# Engineering a nanobody against a DUF3791 domain-containing protein

Target, a DUF3791 domain-containing protein: MSKKMKFFVYLLEKYAEWKNENAKNILEKWDKFLVTEKIFDMYEMYHIEAIENAFEDIELICAEKEALD

Starting nanobody, numbered sequentially along the chain: EVQLVESGGGLVQPGGSLRLSCAASGFTFSDDDMHWVRQAPGKGLEWIGRIDPGGSTDYAPSLKSLVTISRDNSKNTLYLQMNSLRAEDTATYYCVREAKKGNKVLKTHWGQGTTVTVSS

This is the structural model for those sequences.
Amino acid sequence: MSKKMKFFVYLLEKYAEWKNENAKNILEKWDKFLVTEKIFDMYEMYHIEAIENAFEDIELICAEKEALD
Amino acid sequence: EVQLVESGGGLVQPGGSLRLSCAASGFTFSDDDMHWVRQAPGKGLEWIGRIDPGGSTDYAPSLKSLVTISRDNSKNTLYLQMNSLRAEDTATYYCVREAKKGNKVLKTHWGQGTTVTVSS
């Protein structure tokens, strides 16, 4: 279903803007930390919520995964 | 190991047409949804459309009349046909794969892109 990829691309762009970071570097981190999978799994909630809610979840996941490294 | 290689970009006149190709390797191309995404210089990413394994397509509403996505599963190749090109279509165009297990998307794979410049 194309709505999920369309939303994923939108979220990636807005997150890259917010972090002031290259989208390619973000994609590598998201795949490594299983964020990509989470975003697609959470589509039904994330696409109707304020985008900052997704950002908060992403930051929490990344912080948790970095601590385990 | 997974590779997506876009080609066919270049300089084209306004009003012209261009077909981009994406050669895929390292996975079973015929099983996967494929997408085109573009990024204009200094701008954000824009989803163009998708094609499923059976050839069913879906497009961004603003681009629907200008683009056609197709695939040739026997050649592991994805195509983007663009018509009536405008300066605003100047961008790097990316081929994107959804890597799935069952119905669950695990990650995305992106090519390095091919650049289209629409200019007089």

All structures and outcomes here come from computation, not measurement.

## Trial 1: V105Y

With V105Y in the binder's CDR3, the target is predicted to be engaged far less well than by the starting design, which serves as the first reference. V105 rests against target F40, whereas the tyrosine variant cannot be placed reliably on the target. The larger ring may not fit, but there are no dependable contacts to confirm this. V105 is retained.

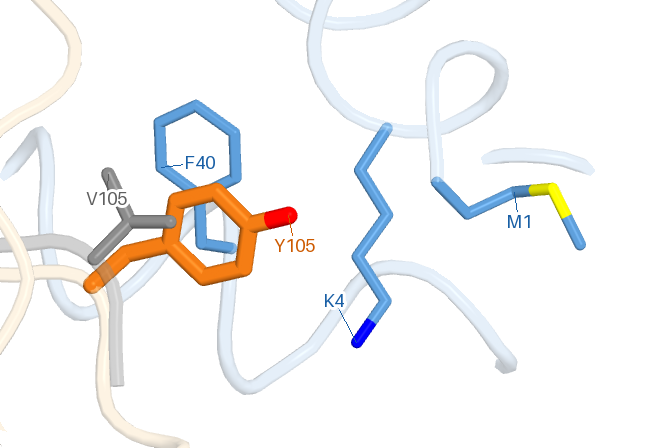
V105Y with target M1, K4 and F40, showing the old side chain in gray, the new one in orange and target residues in blue. These views use one predicted model apiece and draw its polar contacts as dashes; the text goes by what most predictions agree on, which may be fewer bonds.

## Trial 2: T108F

Compared with the reference, T108F in CDR3 produces much looser predicted binding. Binder T108 also lies against target F40, and again an aromatic replacement leaves no trustworthy model of the complex. Crowding is a plausible cause, since phenylalanine needs far more room than threonine. The change is dropped.

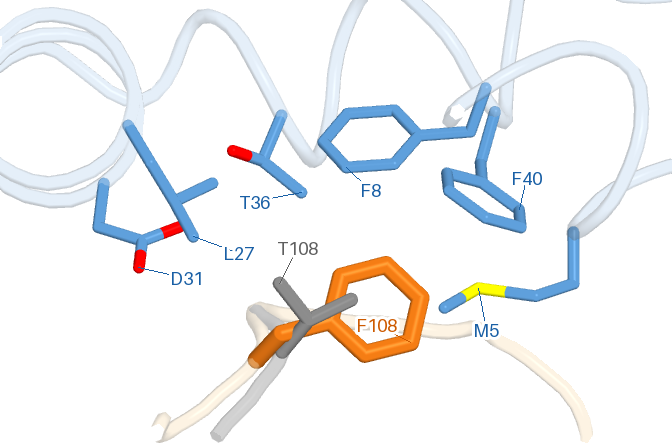
T108F with target M5, F8, L27, D31, T36 and F40.

## Trial 3: K104G/T108I

Adding K104G/T108I to CDR3 should make binding much weaker. Binder K104 forms salt bridges with target E37 and D41, while glycine makes no lasting contact. I108 reaches target M5, F8 and L27 as well as F40, but binder E98, L106 and W110 lose their respective contacts with target M5, E37 and L12. Lost charge pairing, added bulk or both could be responsible, and neither change is kept.

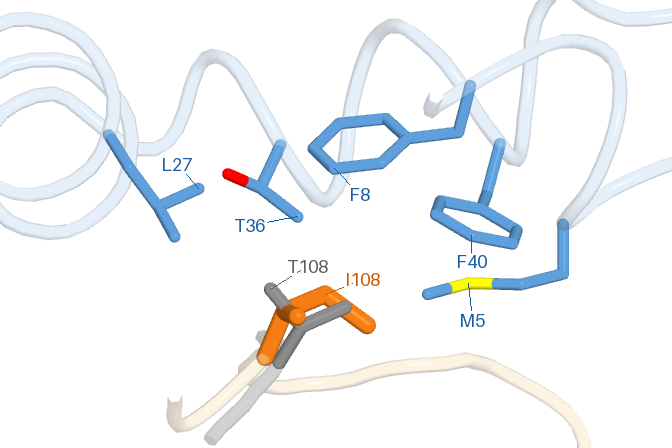
T108I with target M5, F8, L27, T36 and F40.

## Trial 4: K104R/L106I

With K104R/L106I in CDR3, predicted binding goes up. R104 preserves the salt bridges to target E37 and D41, and I106 lies against E37 as leucine does. Arginine's broad guanidinium group may span the acidic side chains better than lysine's amine, although the effects of the two changes cannot be separated. This variant becomes the reference.

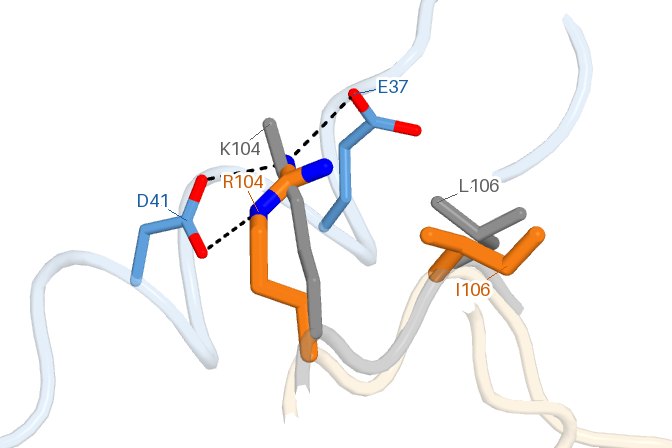
K104R/L106I with target E37 and D41.

## Trial 5: V96A

After V96A, at the base of CDR3, modelled binding is improved. Both valine and alanine only graze target M5, so the effect appears indirect. Binder W47 gains contact with target V9, E98 with target F40, and W110 with target M5. Meanwhile, binder W47 and D58 stop resting against target S2, and W110 leaves target L12. A smaller side chain may let its neighbors settle differently against the target helices. A96 joins the reference.

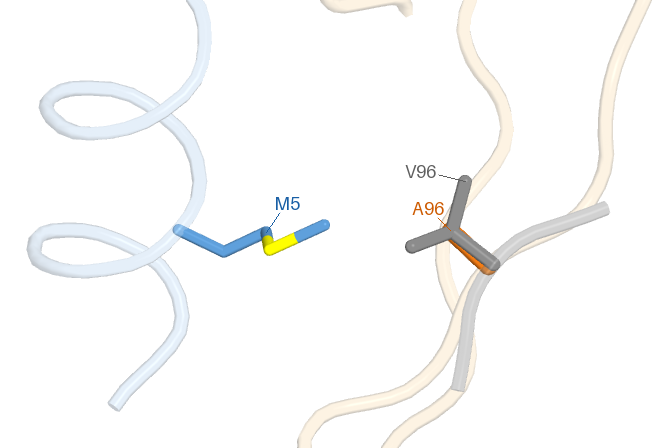
V96A with target M5.

## Trial 6: N103D

With N103D in place, the target is expected to be engaged about as well as by the reference. Neither side chain at this CDR3 position touches the target consistently, which probably explains why the added negative charge matters little. The reference keeps N103.

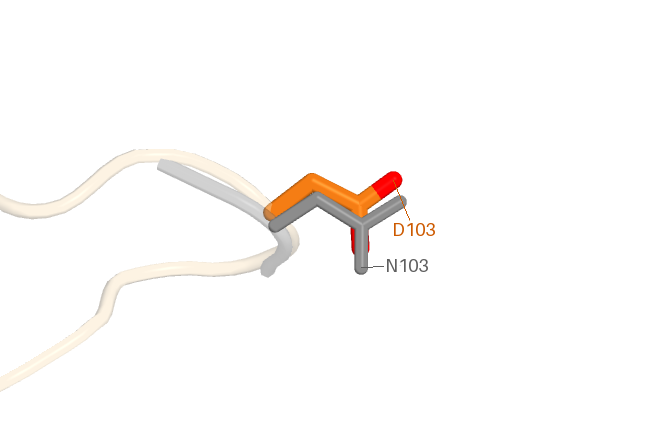
N103D, with no target residue near enough to be drawn.

## Trial 7: K107Y

K107Y in CDR3 produces far looser computed binding than the reference. Tyrosine lies against target D31, as lysine does, and binder I106 gains contact with target E37, so the contacts do not explain the loss. Lysine's positive charge may suit this acidic neighborhood even without a salt bridge. K107 stays.

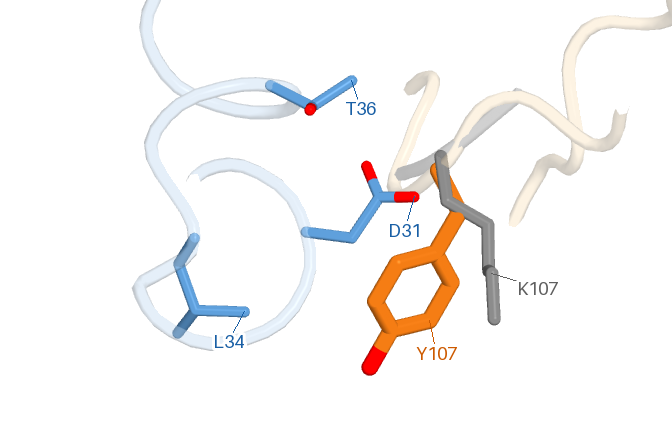
K107Y with target D31, L34 and T36.

## Trial 8: R104G/I106L

Introducing R104G/I106L should make binding weaker. Glycine gives up the salt bridges to target E37 and D41, leaving only a faint contact with D41. Leucine at binder position 106 brushes target T36 and E37, just as isoleucine does in the current reference. Removal of arginine is therefore the likelier cause, though it is not tested alone. The pair is discarded.

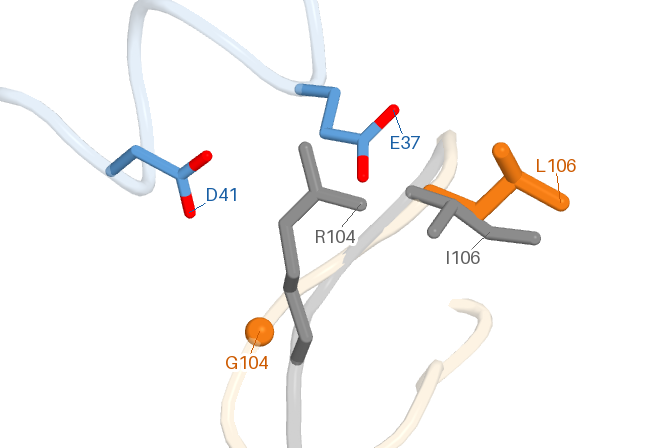
R104G/I106L with target E37 and D41.

## Trial 9: T108L

With T108L, predicted binding goes down sharply. In the reference, binder T108 sits among target M5, F8 and F40. Leucine keeps these partners and adds target L27 and a backbone hydrogen bond to target D31. Further contacts appear elsewhere, including a backbone hydrogen bond from binder G111 to target K24.

However, binder E98 loses target F40, and binder W110 loses target M5 and V9. The larger side chain seems to gain its contacts by displacing its neighbors, so extra hydrophobic contact need not mean a better fit. T108 is retained.

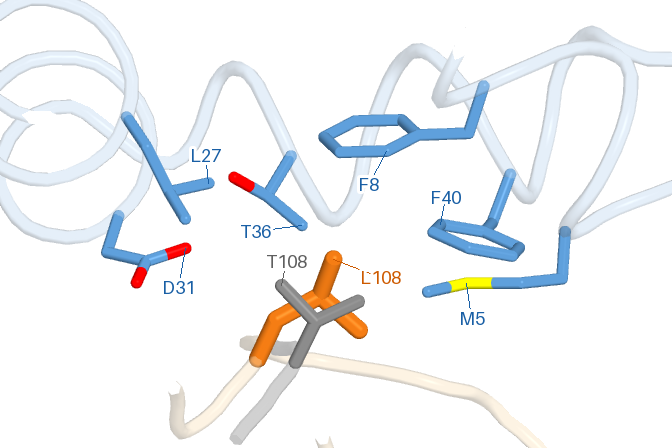
T108L with target M5, F8, L27, D31, T36 and F40.

## Trial 10: R104I/V105S

After R104I/V105S, modelled binding is greatly reduced. Isoleucine cannot form salt bridges with target E37 and D41, and it finds no other stable partner. S105 still meets target F40, but offers the ring less nonpolar surface than valine. Binder E98 also loses target M5 and F40. Either change could contribute, and the reference stands.

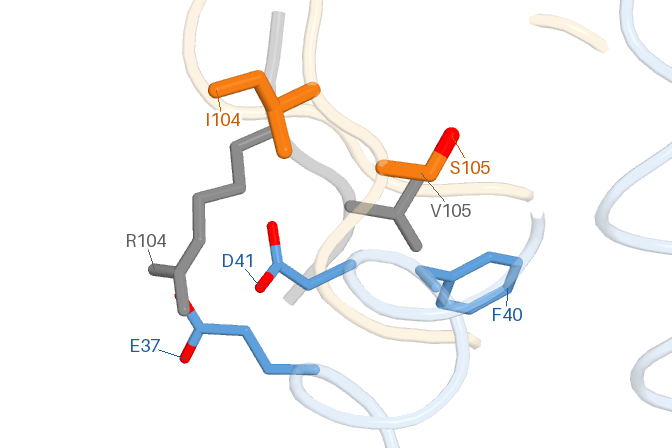
R104I/V105S with target E37, F40 and D41.

## Trial 11: I106S/K107L

With I106S/K107L in place, predicted engagement of the target is far worse. In the reference, binder I106 skims target T36 and E37, and K107 lies against target D31. The variant has no reliable bound arrangement to inspect. A need for positive charge at 107 would agree with trial 7, but the serine could also matter. Both changes are dropped.

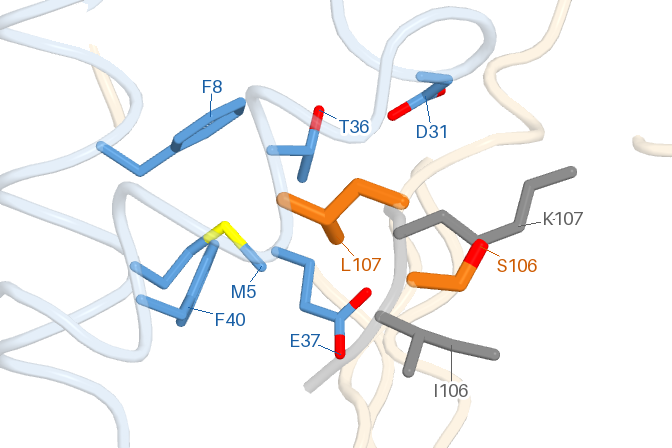
I106S/K107L with target residues including D31, T36, E37 and F40.

## Trial 12: R50I

Compared with the reference, R50I in CDR2 produces tighter predicted binding. Arginine lies against target S2, whereas isoleucine meets target M1, which also gains a contact with binder D52. A compact hydrophobic side chain suits methionine, and removing a positive charge near the start of the target chain may help too. I50 is carried into the reference.

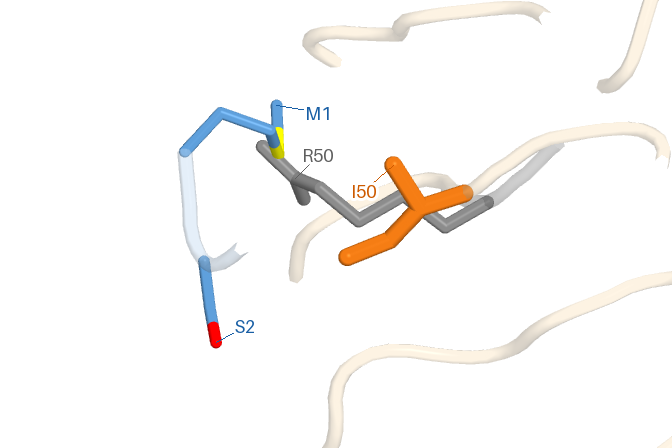
R50I with target M1 and S2.

## Trial 13: I50Y/R104N

Adding I50Y/R104N to the binder should weaken binding considerably. Y50 contacts target S2 instead of M1, and binder D52 loses M1 as well. The shorter, neutral N104 gives up the salt bridges to target E37 and D41. Separate parts of the interface are disturbed at once, so the loss cannot be assigned to either. The reference is unchanged.

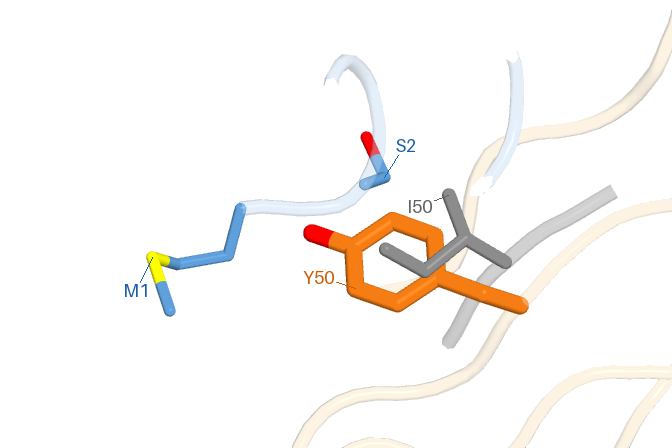
I50Y with target M1 and S2.

## Trial 14: T57M/I106K

With T57M/I106K, computed binding stays roughly level. At CDR2 position 57, methionine makes only glancing contact with target M1, as threonine does. K106 forms a new salt bridge with target E37, but the pair shows no net benefit. Perhaps the cost of removing water from the charged groups offsets their attraction. Neither change is adopted.

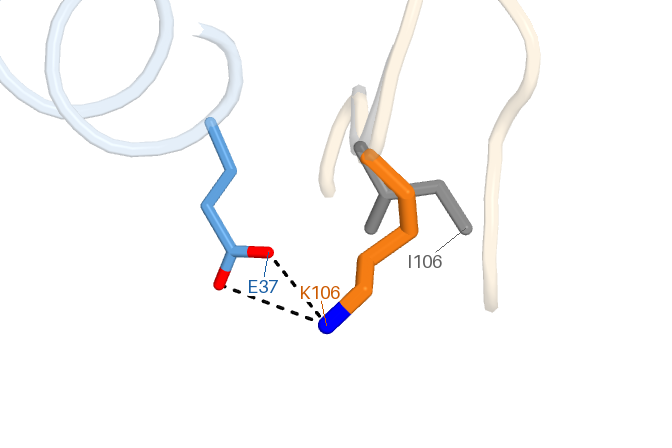
I106K with target E37.

## Trial 15: A96V/E98V

After A96V/E98V in CDR3, predicted binding is much reduced. V96 presses against target M5, while V98 exchanges glutamate's contacts with target M5 and F40 for M1. Binder T108 also loses M5 and F40, and binder D52 loses M1, although binder W47 and D58 gain interactions with target S2. Reversing the favorable change of trial 5 probably contributes, but the share due to E98V is unknown. The pair is rejected.

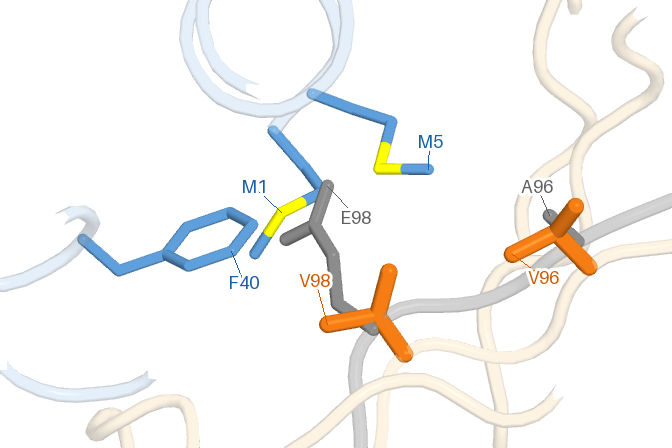
A96V/E98V with target M1, M5 and F40.

## Trial 16: E98Y/I106T

With E98Y/I106T in place, the target is expected to be engaged far less well than by the reference. Y98 keeps contact with target M5 and F40 and forms hydrogen bonds to the backbone of target M1 and M5. T106, like isoleucine, only brushes target T36 and E37.

Binder W47, I50 and D58 gain interactions with target S2, while binder D52 loses M1. A similar shift from M1 toward S2 accompanies the losses in trials 13 and 15 and may signal a poorer fit, though the contacts do not settle the cause. Neither change is kept.

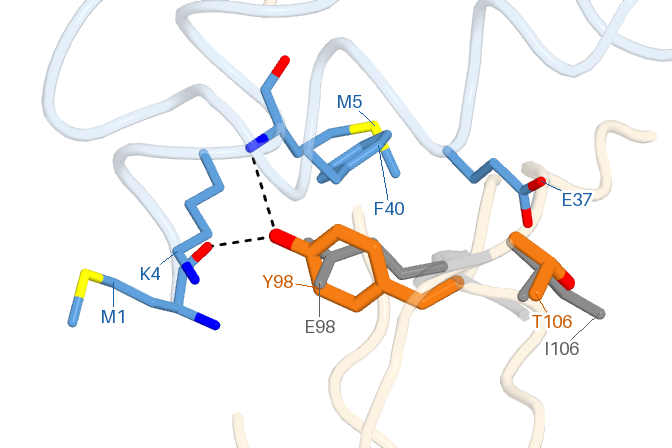
E98Y/I106T with target M1, K4, M5, E37 and F40.

## The final design

The best design is the reference established in trial 12. It carries R50I/V96A/K104R/L106I and is predicted to bind far better than the starting nanobody, with a confidently modelled interface.

Final sequence: EVQLVESGGGLVQPGGSLRLSCAASGFTFSDDDMHWVRQAPGKGLEWIGIIDPGGSTDYAPSLKSLVTISRDNSKNTLYLQMNSLRAEDTATYYCAREAKKGNRVIKTHWGQGTTVTVSS

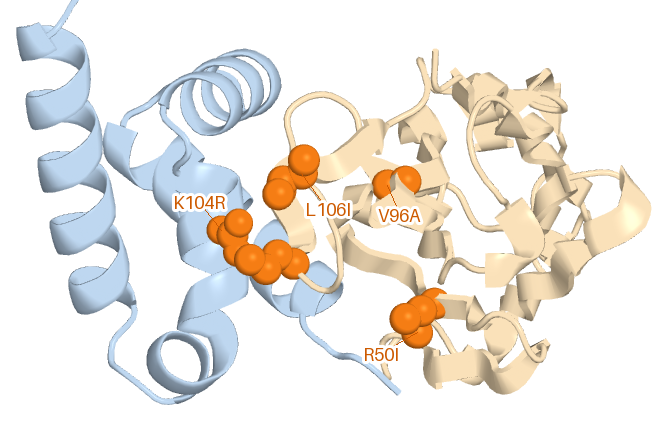
The whole final complex, with the target in pale blue, the binder in pale orange and side chains that differ from the start as orange spheres.

## What the target asks of a binder

The predictions favor a close fit to the hydrophobic surface of the target's helices. Binder E98, V105 and T108 gather around target F40, with E98 and T108 also meeting target M5. Binder H35 in CDR1 and the framework residues V37, L45, W47 and W110 together cover target M5, K6, V9, L12, E13 and L27, although no trial tests their replacement.

Around this core, the preferred binder has a positive side chain at 104, arginine in the best design, to pair with target E37 and D41. It has a compact hydrophobic isoleucine at 50 for target M1, a small alanine at 96, and lysine at 107 beside target D31. Binder positions 57, 103 and 106 appear to tolerate at least some variation.

The predictions disfavor enlarging T108 or placing tyrosine at 105 or 107. Every variant with a neutral residue at 104 or a replacement for E98 also fares worse, though each carries a second change. Overall, they favor preserving the charge pairing and the snug fit around target M5 and F40 over adding contacts with bulkier side chains.